# Reshaping a minibinder for Phytoplasma IF-3

Our target is translation initiation factor IF-3 from Phytoplasma.

Target sequence: MSIKYKKNKNKDNFKENKVMDILYNEKIPQGEYLLIDENGEKLGIFDKSLIMNISSEKETDALLISANSSPKVVRLMNYSKFRYQHQKKLKQIKKKQNQIVIKKISMSPNIQDNDLFNTQIPKARNFLIKNNKVKIIIIFRGRMIQHTDLGTYILNKIISNVQDIAIIDTSLKMEGNQMIAFLSPKIKKNN

Starting binder: SEEEYRQFLLGIAKAQLQMTEEELEEVAEKMAEQGITEDLDEEMFLLSIQMIRVEMLIEKLQQ

Every structure and binding outcome here comes from prediction, and none from measurement.

## The outer ends of the helices

We begin with Glu2Phe, and the predicted outcome for engagement of the target is essentially no change. The glutamate, at the start of the binder's first helix, has no lasting contact, and the phenylalanine only grazes target Leu172. Far away, binder Glu42 gains a hydrogen bond to the backbone of target Asn190. A greasy ring probably earns little when so little of it is buried, and the starting design remains the current lead.

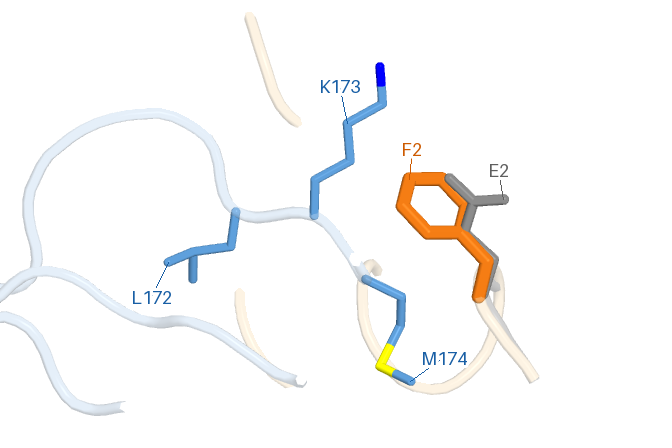
Glu2Phe beside target Leu172, Lys173 and Met174, with the old side chain in gray, the new one in orange and target residues in blue. Only one of the repeated predictions is pictured each time, with dashes for its possible hydrogen bonds; a bond that most other predictions lack is treated as absent in the text.

A quick pass on round two, Leu57Ser: it seems to hurt predicted binding badly. The leucine, late in the second helix, rests against target Ile168, Asp169 and Thr170. With serine, the binder can no longer be placed reliably on the target. Perhaps so short a side chain cannot reach that surface. We keep the leucine.

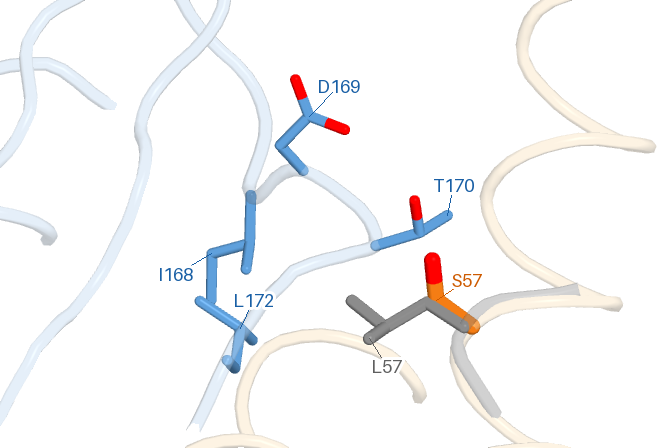
Leu57Ser, laid onto the earlier design's pose, with target Ile168, Asp169, Thr170 and Leu172.

## The target loop around Asn68

In round three, predicted binding strength for the Ala28Gly variant seems higher than for the current lead. Alanine and glycine alike just skim target Ser66, Ser69 and Val73. The new contacts lie elsewhere: binder Met19 meets target Gln163, and binder Glu29 meets target Ser69. Glycine usually costs a helix some stability, but losing the methyl group may let this one settle closer. We carry Gly28 forward.

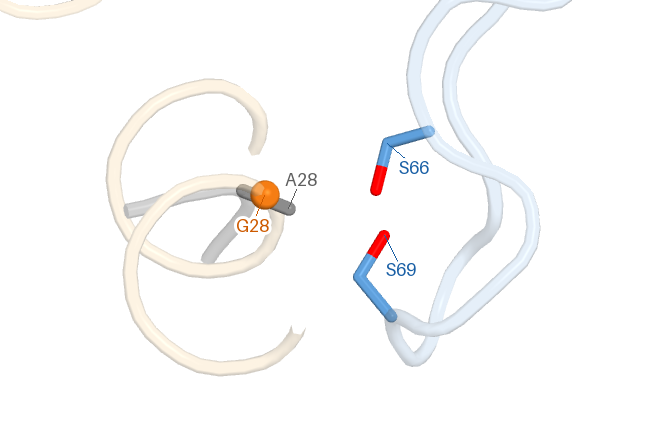
Ala28Gly facing target Ser66 and Ser69.

With Glu21Asp in round four, the binder's modelled hold on the target loosens sharply. The glutamate in the first helix only brushes target Asn68, whereas the aspartate forms a hydrogen bond to it. Over on the second helix, however, binder Arg53 loses its salt bridge to target Glu16 and its hydrogen bond to target Gln97, and binder Ile52 also leaves that glutamate. The local gain may come at the price of shifting the whole binder. Glu21 stays.

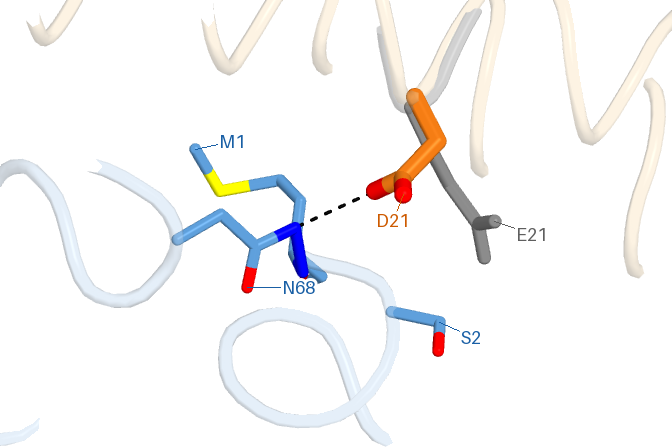
Glu21Asp with target Met1, Ser2 and Asn68.

Round five pairs Glu25Arg with Leu57Gln, and the predicted outcome for engagement is an improvement. Arginine lies against target Asn68, as the glutamate did, and the backbone of binder Glu21 now bonds to that asparagine. Glutamine keeps leucine's contacts with target Asp169 and Thr170 but gives up Ile168. Recalling the serine, we might infer that position 57 needs reach more than greasiness. We cannot divide the credit between the replacements, and both join the current lead.

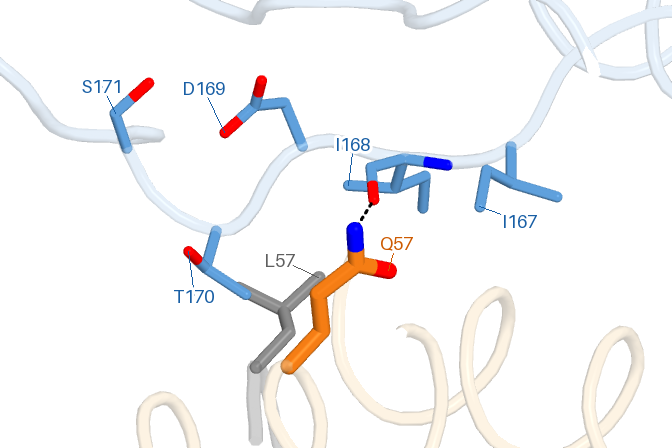
Leu57Gln alongside the target stretch from Ile167 to Ser171.

## Where the binder meets the target's helices

A quick pass on round six, Ile52Leu: it seems binding-neutral in the prediction. Both isomers sit against target Glu16, Lys18 and Val19, and binder Met56 adds a contact with that glutamate. This spot on the second helix appears indifferent to where the side chain branches. We keep isoleucine.

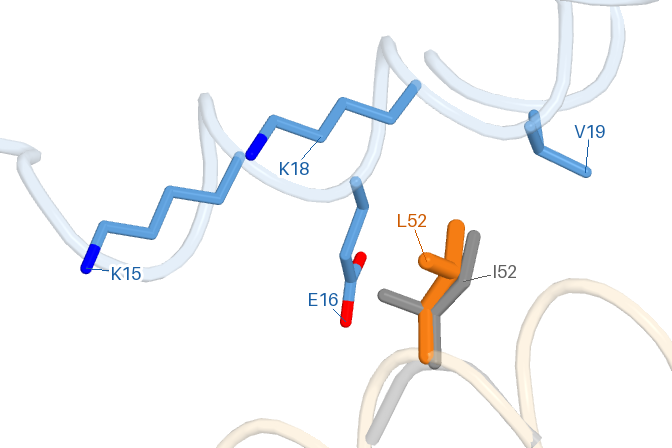
Ile52Leu near target Lys15, Glu16, Lys18 and Val19.

Round seven combines Leu9Phe and Phe45Leu, and predicted binding strength seems lower than for the current lead. In the first helix, the new phenylalanine extends leucine's contact with target Leu172 to Ile168 and Ala181. In the second, leucine retains target His86 and Lys89 but loses Val19, Leu90 and Ile93, the hydrophobic part of the old ring's site. Binder Tyr5 sheds contacts too. An underfilled site at position 45 is a plausible cause, though neither replacement is tested alone. Both are dropped.

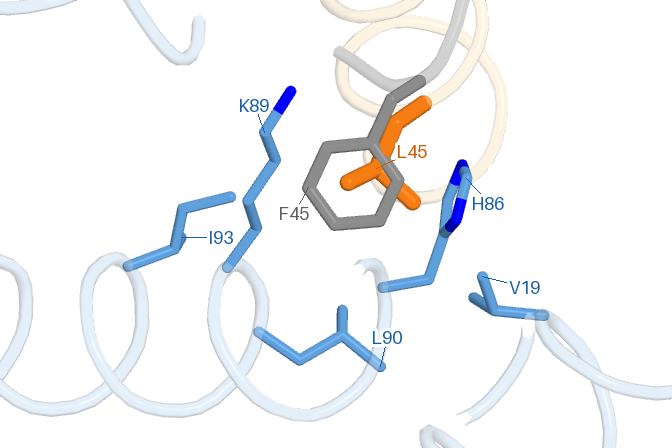
Phe45Leu among target Val19, His86, Lys89, Leu90 and Ile93.

## Around the turn between the binder's helices

With Ala32Leu in round eight, the computed hold on the target loosens a great deal. Like alanine, the leucine touches target Leu34 and Pro71, and its backbone adds a hydrogen bond to target Lys42. Other contacts appear nearby, but binder Glu21 and Glu29 lose their links to target Asn68 and Ser69. The extra bulk may lever the end of the first helix out of position, so alanine stays.

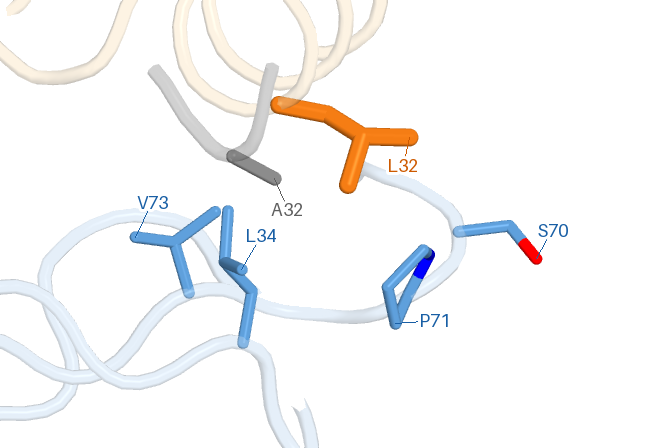
Ala32Leu with target Leu34, Ser70, Pro71 and Val73.

Round nine brings Glu29Leu and Ile36Tyr, and the predicted outcome for engagement is a large loss. Leucine only grazes target Ser69 and Ser70, where glutamate sat firmly against Ser69. In the binder's loop, tyrosine preserves isoleucine's backbone bond to target Gly40 and its contact with the target's own Ile36. It loses target Ile65 and hydrogen-bonds to target Arg75, while binder Asp41 loses its salt bridge to that arginine. Tyrosine may be displacing a better partner, but either replacement could be responsible. We take neither.

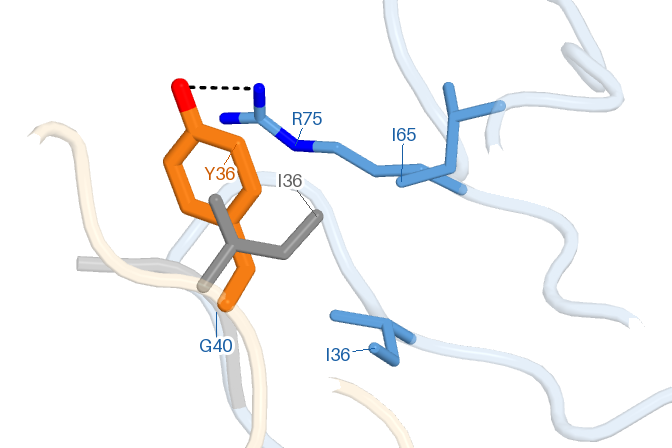
Ile36Tyr beside target Ile36, Gly40, Ile65 and Arg75.

## Along the faces of both helices

A quick pass on round ten, Glu59Trp: it seems neutral for predicted binding. Near the end of the second helix, a salt bridge to target Lys15 gives way to contacts with target Lys9 and Phe14, including a hydrogen bond to the Lys9 backbone. Binder Tyr5 also trades partners, losing its bond to the backbone of target Ile180. The exchanges apparently balance, and Glu59 remains.

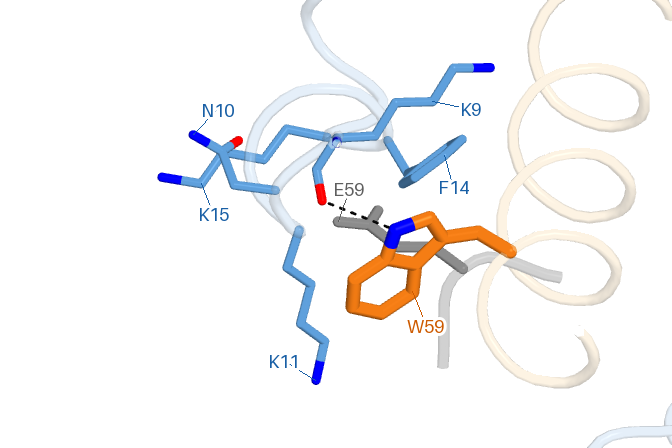
Glu59Trp with target Lys9, Asn10, Lys11, Phe14 and Lys15.

For Ile12Val with Gln50Phe, in round eleven, predicted binding strength seems about level with the current lead. The smaller valine keeps target Ile159 and swaps Ile168 for Gln163. The phenylalanine keeps target Lys186 but loses Ile167. Binder Glu23 gains a salt bridge to that lysine, while binder Tyr5 loses contacts. Gains may be offsetting losses, and neither replacement is adopted.

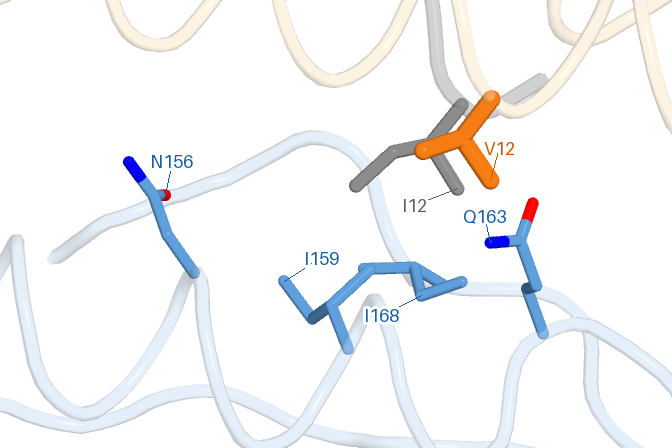
Ile12Val near target Asn156, Ile159, Gln163 and Ile168.

With Phe8Asn and Met56His in round twelve, the modelled hold is about unchanged. The phenylalanine covers target Thr152, Leu155 and Asn156; asparagine reaches only Asn156, but hydrogen-bonds to it. Histidine makes only glancing contact with target Asp12 and Lys15, where methionine lay snugly, and binder Lys60 loses its salt bridge to that aspartate. The contacts do not explain why this costs so little. The current lead stands.

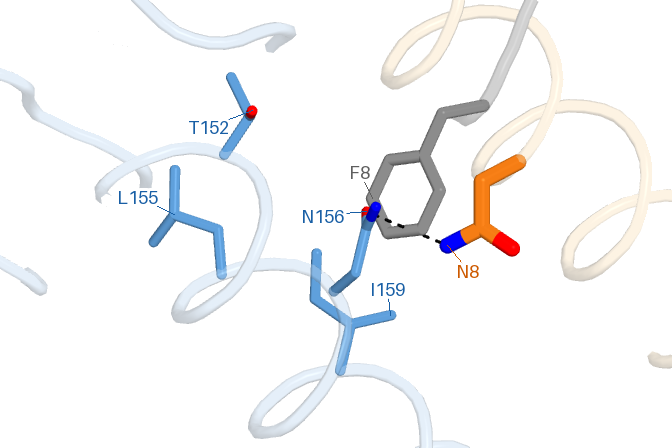
Phe8Asn facing target Thr152, Leu155, Asn156 and Ile159.

Round thirteen is Gln50Tyr, and the predicted outcome for engagement is no real change. Tyrosine lies against target Ile167 and Lys186, just as glutamine does. Binder Gln16 gains a bond to the backbone of target Gln163, and binder Tyr5 again loses its bond to target Ile180. Together with the earlier phenylalanine, this suggests that position 50 has room for a ring but little use for one. We keep glutamine.

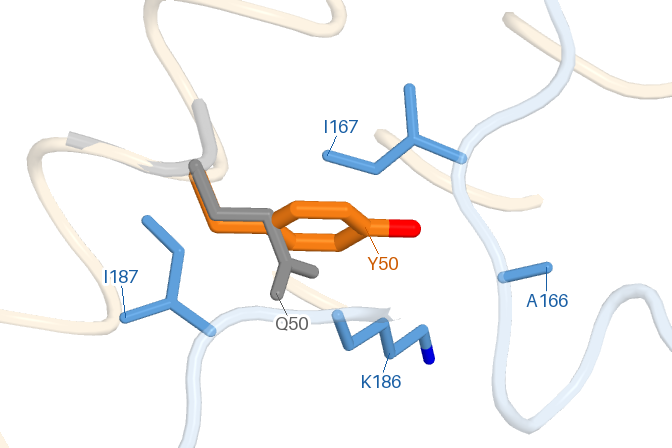
Gln50Tyr with target Ala166, Ile167, Lys186 and Ile187.

A quick pass on round fourteen, Gln16Ile: it seems to hurt predicted binding severely. The glutamine, midway along the first helix, leans on target Ile167 and hydrogen-bonds to the backbone of target Ile168. With isoleucine, no dependable arrangement of the complex emerges. Its side chain cannot make that bond, which probably helps anchor the helix to the target's strand. Gln16 stays.

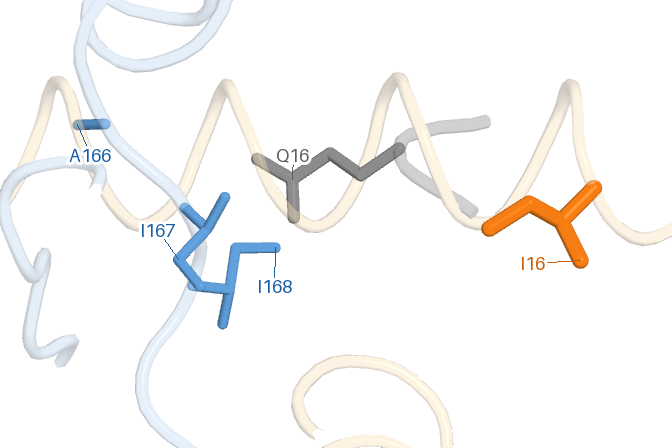
Gln16Ile, laid onto the earlier design's pose, beside target Ala166, Ile167 and Ile168.

In round fifteen, predicted binding strength for Leu24Tyr with Arg53Lys seems far lower than for the current lead. The leucine only brushes target Asn68. The arginine forms a salt bridge with target Glu16, bonds to Gln97 and touches Ile187. The variant's position on the target is too uncertain to read new contacts from. Lysine keeps the charge but lacks arginine's forked hydrogen-bonding head; equally, tyrosine might crowd the target loop. Neither is kept.

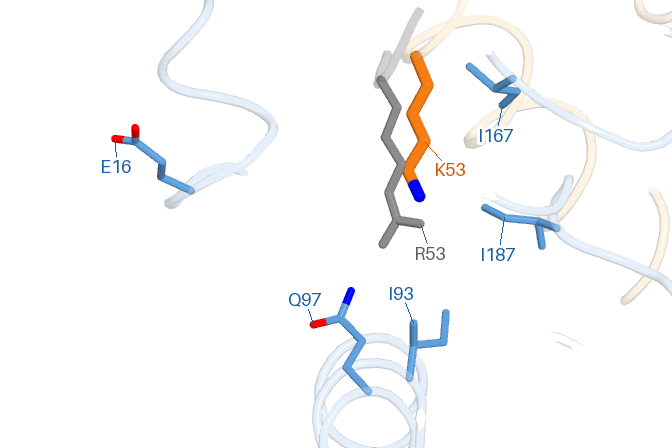
Arg53Lys with target Glu16, Ile93, Gln97, Ile167 and Ile187.

## The interface as a whole

The best design overall comes from round five and carries Glu25Arg, Ala28Gly and Leu57Gln. It is predicted to bind far better than the starting design, with a confidently modelled interface.

Final binder: SEEEYRQFLLGIAKAQLQMTEEELREVGEKMAEQGITEDLDEEMFLLSIQMIRVEMQIEKLQQ

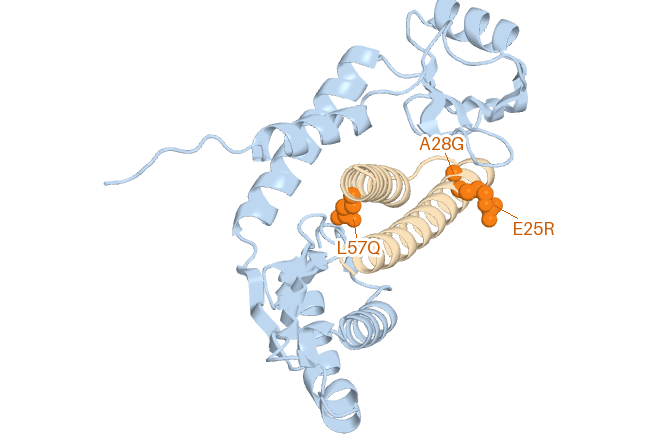
The final complex, with the target in pale blue, the binder in pale orange and side chains that differ from the start as orange spheres.

So what does this target want? The predictions favor hydrophobic side chains at binder positions 9 and 12, against target Leu172, Ile159 and Ile168, and at 45, 46 and 49, against target Val19, Leu90, Ile93 and Ile187. Of these, 46 and 49 are never varied, and the case for a ring at 45 rests on a paired change.

They favor polar anchors too: binder Gln16 for the backbone of target Ile168 and, less directly shown, binder Arg53 for target Glu16 and Gln97, and binder Asp41 for target Arg75 and Lys89. Near the target's Asn68 loop, they prefer small residues at binder positions 28 and 32 and glutamate at 21, with Arg25 favored in company with Gln57. Binder positions 2, 50, 52 and 59 tolerate the replacements tried, as do 8 and 56 together, without predicted gain.

The predictions argue against bulk at 32, shortening 21 or 57, removing the amide at 16, and the pairs Leu9Phe with Phe45Leu, Glu29Leu with Ile36Tyr, and Leu24Tyr with Arg53Lys. A new hydrogen bond is not enough in itself, since several of the poorest predicted binders gain one while losing contacts elsewhere.